Mutating a nanobody against a bacterial pyrophosphokinase

The target is bacterial 2-amino-4-hydroxy-6-hydroxymethyldihydropteridine pyrophosphokinase.

Target sequence: MATACIGIGSNLGDRQAYCMDAIERLRAAGCVILKISSFIETEPWGLTDQPPFLNGAVLVETVLPPHDLLKLLLSVESSLGRIRTKPWGPRCIDLDILLYDSTVVESSELTIPHPLLHTRAFALEPLAEIVPDAVHPLLNKTIRELFREVHQ

Starting nanobody, numbered sequentially along the chain: QVKLEESGGGSVQAGGSLRLSCAASGHTFDDFVMGWFRQVPGKEREGVARIYVEVGYTWYADSVRDRFTISQDNAKNTVYLQMNSLKLEDTAIYYCTLALAFFSKPTEDDYVWGQGTQVTVSS

A model of the two together, with the target as the first chain:
Amino acid sequence: MATACIGIGSNLGDRQAYCMDAIERLRAAGCVILKISSFIETEPWGLTDQPPFLNGAVLVETVLPPHDLLKLLLSVESSLGRIRTKPWGPRCIDLDILLYDSTVVESSELTIPHPLLHTRAFALEPLAEIVPDAVHPLLNKTIRELFREVHQ
Amino acid sequence: QVKLEESGGGSVQAGGSLRLSCAASGHTFDDFVMGWFRQVPGKEREGVARIYVEVGYTWYADSVRDRFTISQDNAKNTVYLQMNSLKLEDTAIYYCTLALAFFSKPTEDDYVWGQGTQVTVSS
Repeated sequence: MATACIGIGSNLGDRQAYCMDAIERLRAAGCVILKISSFIETEPWGLTDQPPFLNGAVLVETVLPPHDLLKLLLSVESSLGRIRTKPWGPRCIDLDILLYDSTVVESSELTIPHPLLHTRAFALEPLAEIVPDAVHPLLNKTIRELFREVHQ
Repeated sequence: QVKLEESGGGSVQAGGSLRLSCAASGHTFDDFVMGWFRQVPGKEREGVARIYVEVGYTWYADSVRDRFTISQDNAKNTVYLQMNSLKLEDTAIYYCTLALAFFSKPTEDDYVWGQGTQVTVSS
């Protein structure tokens, strides 16, 4: 049994509904939903000629190891009808593993924590709401500290 | 709109070295990952090396670790793959790739792909 922080984003369709549907599908697949952040509107960070994102994070409890959790996230994205027509374009849903306990993963398929997590306000703000005292296992700083640094 | 200009490649005897280059243009952000995949005809593409350009974090496939080195120029628009101690099994088409760095693992359709550069290692 482990805890994971999953980043959620959407900039196509009913963004709120897609984000909440993703959380429900995680719960239906056996994840225990511990906390859900507020969702914030953020500027697109890929192709800037696209709608704004709604970004949030969810804290879950899971029995899945990191690579199996990644497979679940990709399956949930597909089940919600995510269609990839061009790189970095608008999408109905994005799901990412931001943290998985204090684990560091560095494989061809998965990097946890994401190498840029500590620089990304759109991920740190939702995380600071739900897990402010969680510690980044490589930087040895709390999410609260990292969020404060990005806004300084 | 993003474009990747690849160079390097060619033929070399086993034990030799080659250097691949890839220059990115047409983007206005600095939080991307660049690197190489390679493909042997009839097999699936495999990741070789990547670099998260903003922070310099690197990853290498086990098959090339300690033989290949990925690096970037000071402007952070060009990445290089130094390939040393080349083996016959390194023969492949090498594709430069670029993706946004937010994803835990980009899928193939999240990448911009270069045209590919043939590397041939002979005995």

Every structure and binding outcome here comes from computation rather than experiment.

Problem 1. The starting nanobody is the first reference, the design to beat. What happens when S104Y puts a large aromatic side chain into its CDR3 loop?

Solution. Predicted binding is essentially unchanged. S104 hydrogen bonds through its backbone to target D96 and also bonds to the backbone of target I97. Tyrosine trades these bonds for packing against target D96, L98 and F122. Elsewhere, binder K105 gains a salt bridge to target E77, while binder D31 loses one to target R120. The gains and losses appear to cancel, and the mutation is not kept.

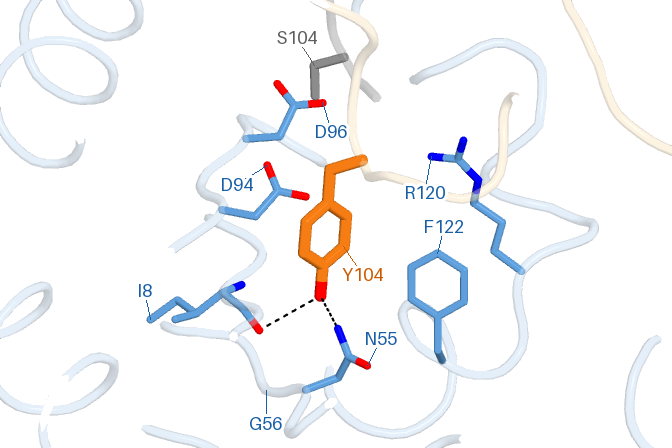
S104Y near target D94, D96 and F122, with the old binder laid onto the new pose, the old side chain gray, the new one orange and target residues blue. Dashes in these pictures mark polar contacts in a single prediction; the text goes by what most predictions agree on, which may be fewer bonds.

Problem 2. Does L100M, which replaces a branched CDR3 side chain with a more flexible one, make a difference?

Solution. The variant scores about level with the reference. Methionine lies against target W45, G46 and W88 just as leucine does, suggesting that this aromatic patch accepts either nonpolar side chain. Binder D109 loses a contact with target R84 at little apparent cost. L100 stays.

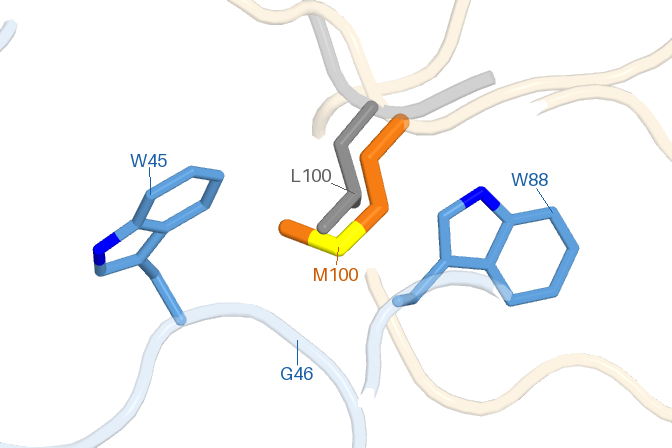
L100M beside target W45, G46 and W88.

Problem 3. F102W/S104N enlarges an aromatic ring and introduces an amide, both in CDR3. How does the pair fare?

Solution. Predicted binding is improved, and this becomes the reference. W102 keeps the phenylalanine's contacts with target W45 and F122 and adds a hydrogen bond from its backbone to target H114. N104 retains the backbone bond to target D96, though serine's bond to target I97 is absent in this model. Binder W59 also gains a bond to the backbone of target S107. The new bonds may explain the gain, but neither mutation can be credited alone.

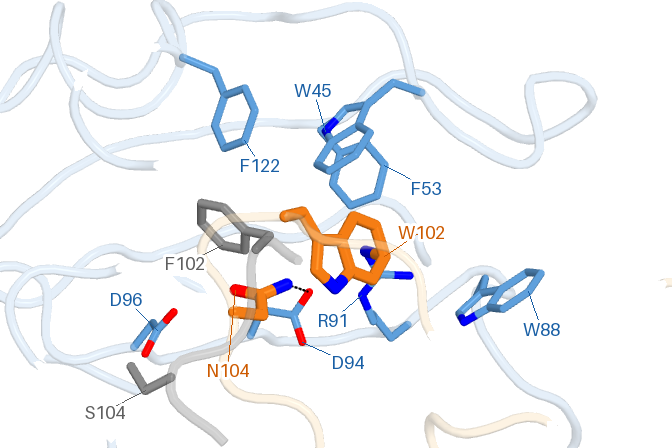
F102W/S104N with target W45, D94, D96 and F122.

Problem 4. In CDR2, can a smaller aromatic ring stand in for tryptophan, as in W59F?

Solution. The variant is predicted to bind far worse and is discarded. W59 rests against target E106, S107 and S108 and hydrogen bonds to the backbone of the first two. Phenylalanine has less surface and no ring NH to donate a bond. Either loss could matter, but the mutant cannot be placed reliably on the target, so its contacts are unknown.

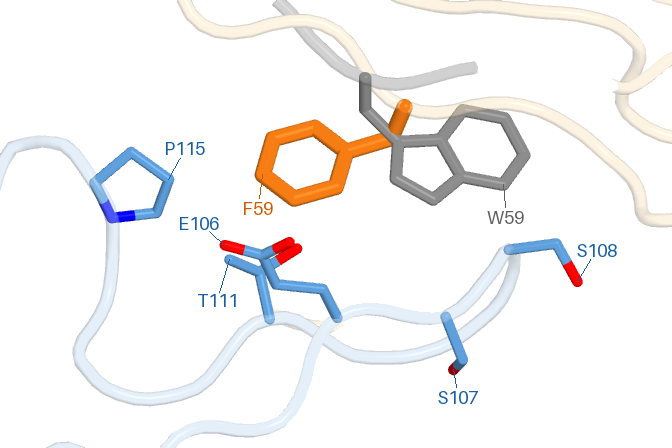
W59F alongside target E106, S107 and S108.

Problem 5. What follows when Y52R exchanges a CDR2 ring for a long, positively charged side chain?

Solution. The design falls far behind in the prediction, so Y52 remains. The tyrosine sits against target P115, and aromatic rings generally pair well with proline. No dependable complex emerges with arginine, which plausibly makes a poor substitute for that flat, uncharged face.

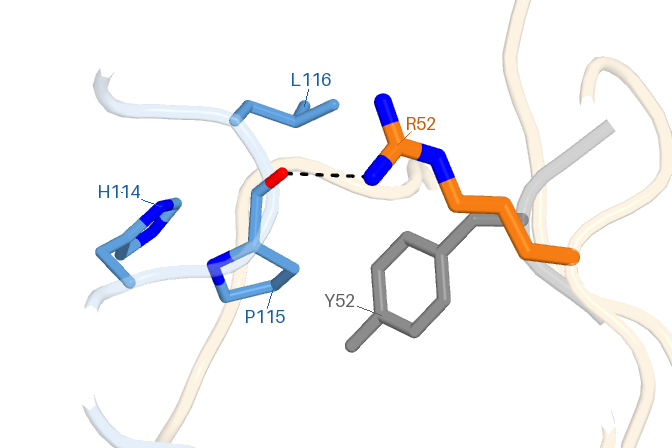
Y52R near target H114, P115 and L116.

Problem 6. R50L/T107A makes one position in CDR2 and one in CDR3 nonpolar. Where does that leave the design?

Solution. Predicted binding is greatly reduced, and neither mutation is kept. R50 hydrogen bonds to the backbone of target S107 and S108, whereas binder T107 only grazes target R84. Leucine's side chain cannot make such bonds, so R50L is the likelier cause. However, the mutations are tested together, and the variant's placement is uncertain.

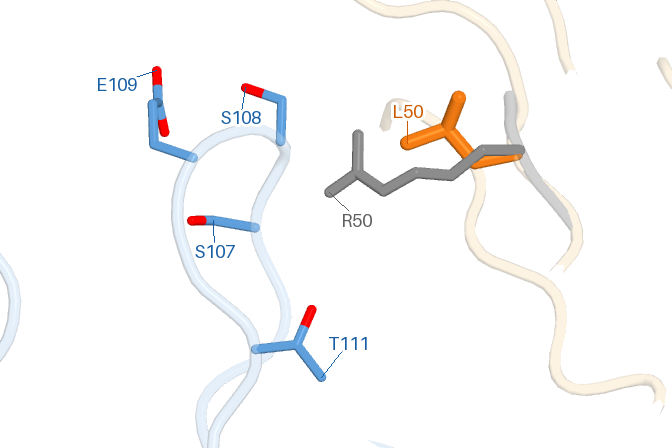
R50L with target S107, S108, E109 and T111.

Problem 7. Within CDR3, F103R/D110E replaces a ring with a positive charge and lengthens an acidic side chain. What is the effect?

Solution. The pair comes out ahead in the prediction and is carried forward. F103 makes only marginal contact with target D96 and H114. Arginine forms salt bridges with target E77, D94 and D96 and bonds to the backbone of target L95, although it also approaches the target's positive R82, R84 and R91. E110 preserves the aspartate's backbone bond to target W88 and adds salt bridges to target R82 and R84. Each new side chain finds opposite charges, which together probably outweigh the repulsion.

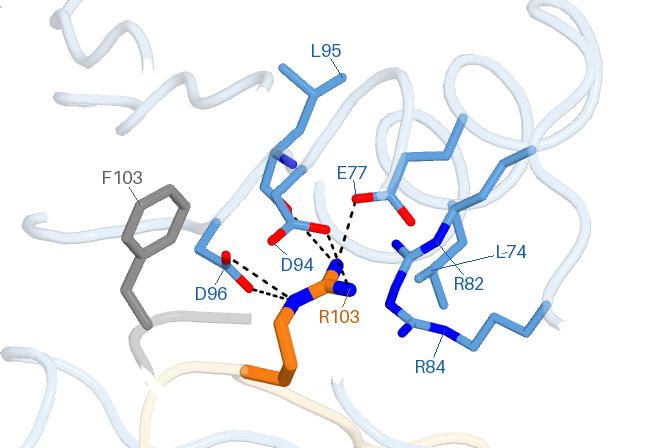
F103R among target E77, R82, R84, D94 and D96, with the old binder laid onto the new pose.

Problem 8. Y57R turns another CDR2 tyrosine into arginine. How does it compare with the reference?

Solution. It is predicted to bind far better and becomes the reference. Y57 hydrogen bonds to target E106 and touches target T111 and P115. Arginine makes a salt bridge with E106, stays against T111 and bonds to the target backbone at I112 and P113. Nearby, binder V55 gains contacts with target P115 and H118. An acid beside accessible backbone carbonyls is a natural setting for arginine, which may be why the same substitution fares so differently here and at position 52.

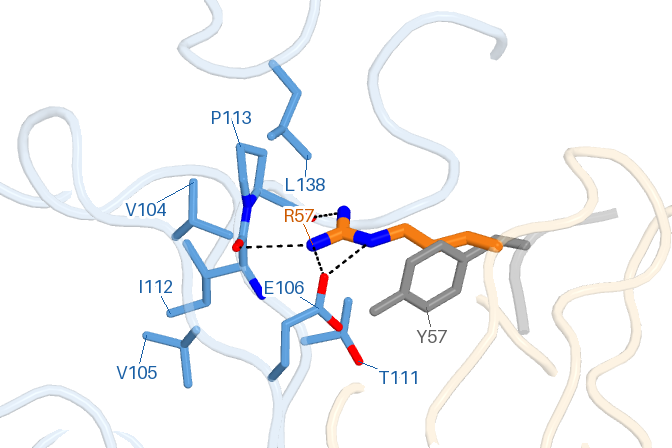
Y57R with target E106, T111, I112 and P113.

Problem 9. R50I/N104S places a branched hydrophobic residue in CDR2 and restores the original serine in CDR3. What results?

Solution. The variant scores far below the reference and is dropped. It has no trustworthy modelled pose, but isoleucine cannot reproduce R50's hydrogen bonds to target S107, S108 and T111. N104 by now nestles among target L70, D96, I97 and L110, bonding to D96 and I97, and serine may fill that space less well. Since earlier designs tolerate serine, suspicion falls mainly on R50I.

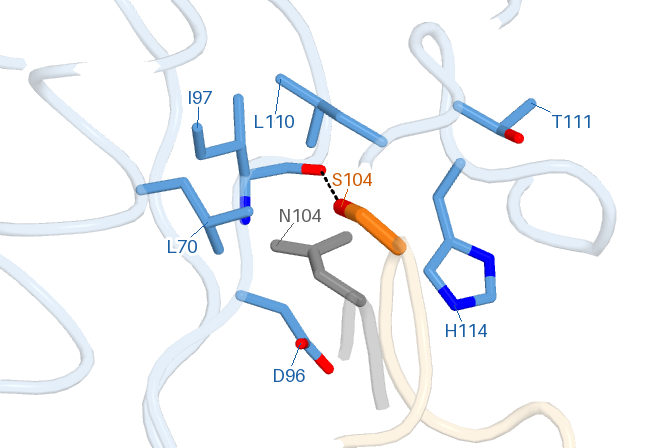
N104S amid target L70, D96, I97 and L110.

Problem 10. Y52F removes only a hydroxyl group from CDR2. Does it matter?

Solution. Predicted binding is reduced, and tyrosine is retained. Both rings lie against target P115, so the contacts do not explain the difference.

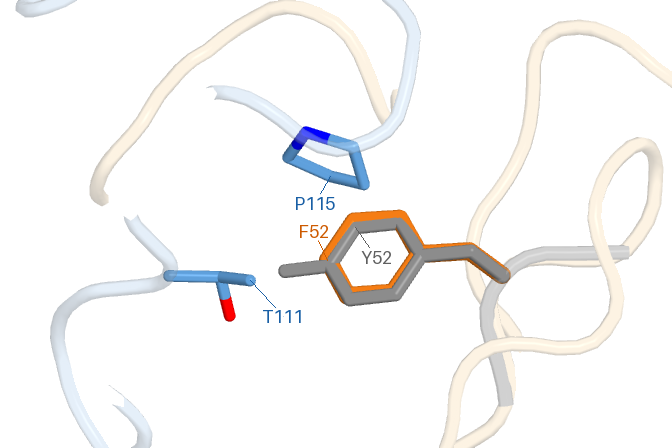
Y52F next to target T111 and P115.

Problem 11. How does CDR2 respond to two flexible, neutral side chains in R50M/W59Q?

Solution. This design is predicted to bind much worse and is set aside. In the reference, R50 bonds to target S107, S108 and T111, while W59 covers target E106 through S108. The variant yields no convincing arrangement on the target. Methionine lacks arginine's hydrogen bond donors and glutamine lacks tryptophan's broad face, so either could loosen the hold on this stretch.

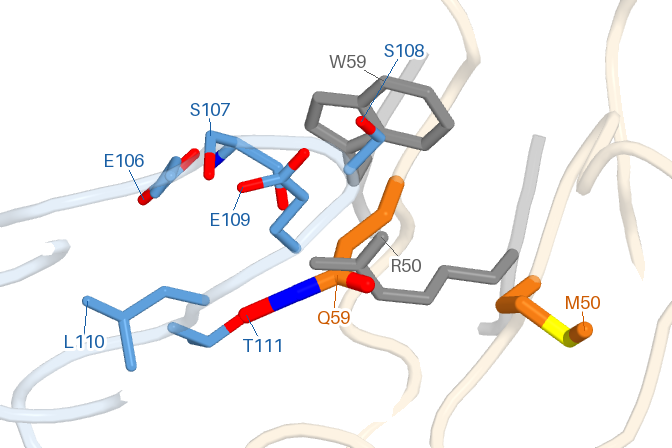
R50M/W59Q with target E106, S107, S108 and T111.

Problem 12. F29I/L100P/D109E removes a ring from CDR1 and gives CDR3 a proline and a longer acid. What do the three do together?

Solution. Predicted binding is improved, and all three join the reference. Neither residue at binder position 29 has a steady contact, and position 109 only brushes the target before and after. P100 keeps leucine's contacts with target W45 and W88, while binder W102 gains a hydrogen bond to target D96. Proline might stiffen the loop in a helpful shape, but this trial does not isolate its contribution.

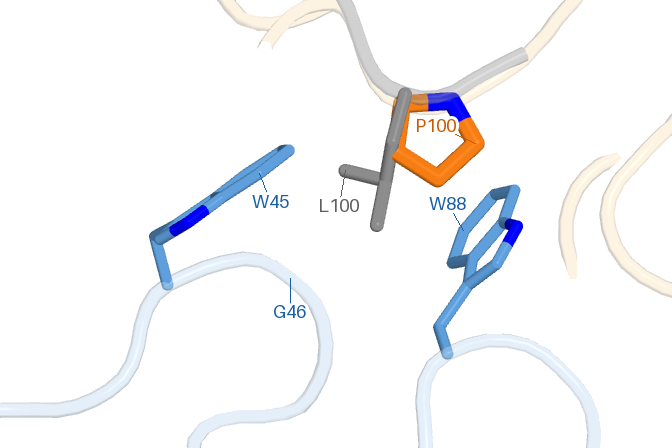
L100P beside target W45, G46 and W88.

Problem 13. R50F/E110M/V112L removes a charge from each of CDR2 and CDR3 and enlarges a CDR3 valine. Which way does the prediction move?

Solution. Predicted binding drops sharply, leaving the reference in place. F50 has no steady contact to replace arginine's hydrogen bonds. M110 gives up the glutamate's salt bridges to target R82 and R84 and its backbone bond to target W88. L112 touches W88 much as valine does. Binder E109 picks up a salt bridge to target R84, but that seems too little to offset losses at two polar sites.

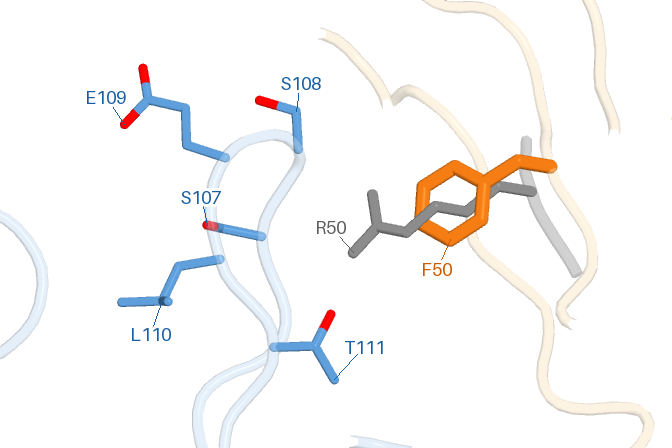
R50F near target S107, S108 and T111.

Problem 14. What comes of F32V/L98Y/K105P, with a smaller residue in CDR1 and both a tyrosine and a proline in CDR3?

Solution. The combination comes out behind in the prediction and is not adopted. V32 loses the phenylalanine's contact with target W88, while Y98 meets W88 as leucine does. P105 touches target L70 and E109 but forfeits lysine's salt bridge to the latter. The lost ring contact, the lost charge pair or a change in loop shape could each contribute.

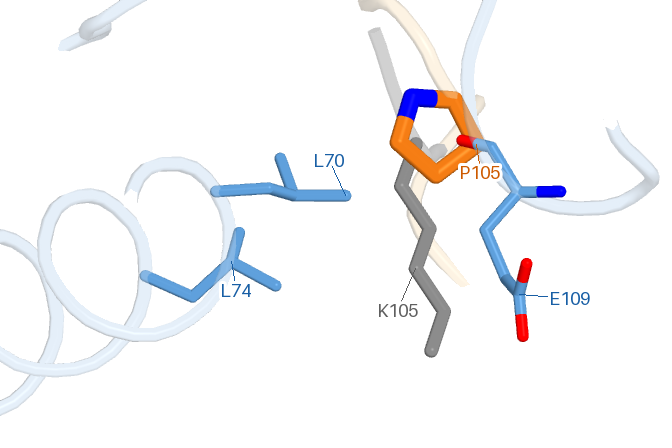
K105P with target L70, L74 and E109.

Problem 15. N104F replaces the CDR3 amide with an aromatic ring. How does the design fare?

Solution. It scores far below the reference, so N104 stays. Phenylalanine touches target D96, L110 and H114 but loses asparagine's hydrogen bonds to target D96 and I97 and its contact with target L70. The salt bridge from binder K105 to target E109 also disappears. Tyrosine gives up the same hydrogen bonds in the first trial without a net penalty, so context probably matters. Perhaps the earlier loop can rearrange to compensate, whereas this one, with R103 engaged, cannot.

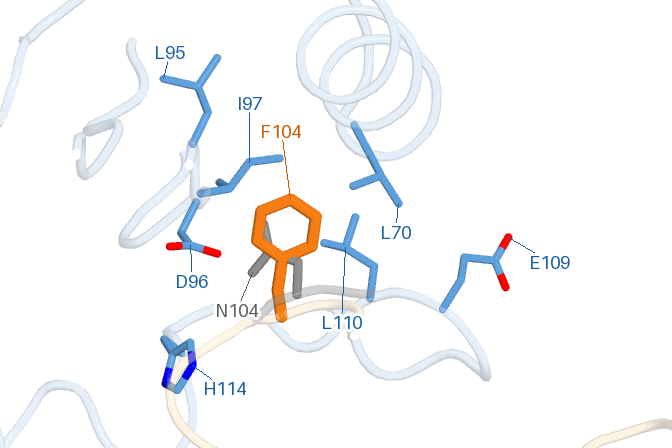
N104F among target L70, D96, I97, L110 and H114.

The best design overall comes from trial 12. It carries F29I/Y57R/L100P/F102W/F103R/S104N/D109E/D110E, has a confidently modelled interface and is predicted to bind far better than the starting nanobody.

Final sequence: QVKLEESGGGSVQAGGSLRLSCAASGHTIDDFVMGWFRQVPGKEREGVARIYVEVGRTWYADSVRDRFTISQDNAKNTVYLQMNSLKLEDTAIYYCTLAPAWRNKPTEEEYVWGQGTQVTVSS

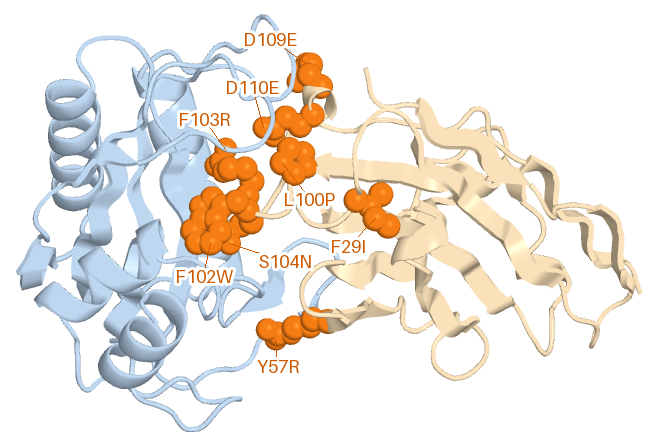
The whole final complex, with the target pale blue, the binder pale orange and side chains that differ from the start shown as orange spheres.

The predictions favor a CDR2 that combines hydrogen bond donors with aromatic faces along target E106 to P115. That means arginine at 57 for target E106 and nearby backbone, arginine at 50 for the backbone of target S107 and S108, tryptophan at 59 along the same stretch, and tyrosine at 52 against target P115.

In CDR3, they favor matched charges, with binder R103 facing target E77, D94 and D96, binder E110 facing target R82 and R84, and binder K105 facing target E109. A compact polar residue at binder position 104 supplies hydrogen bonds, while nonpolar and aromatic residues such as P100, W102 and CDR1's F32 cover the target's W45, W88 and F122. Several of these preferences rest on mutations tested only in groups.

The changes to avoid, by these predictions, are shrinking binder W59, replacing Y52 and putting phenylalanine at 104 in the final loop. Every variant with a hydrophobic residue in place of R50 also falls far behind, although each carries other mutations too.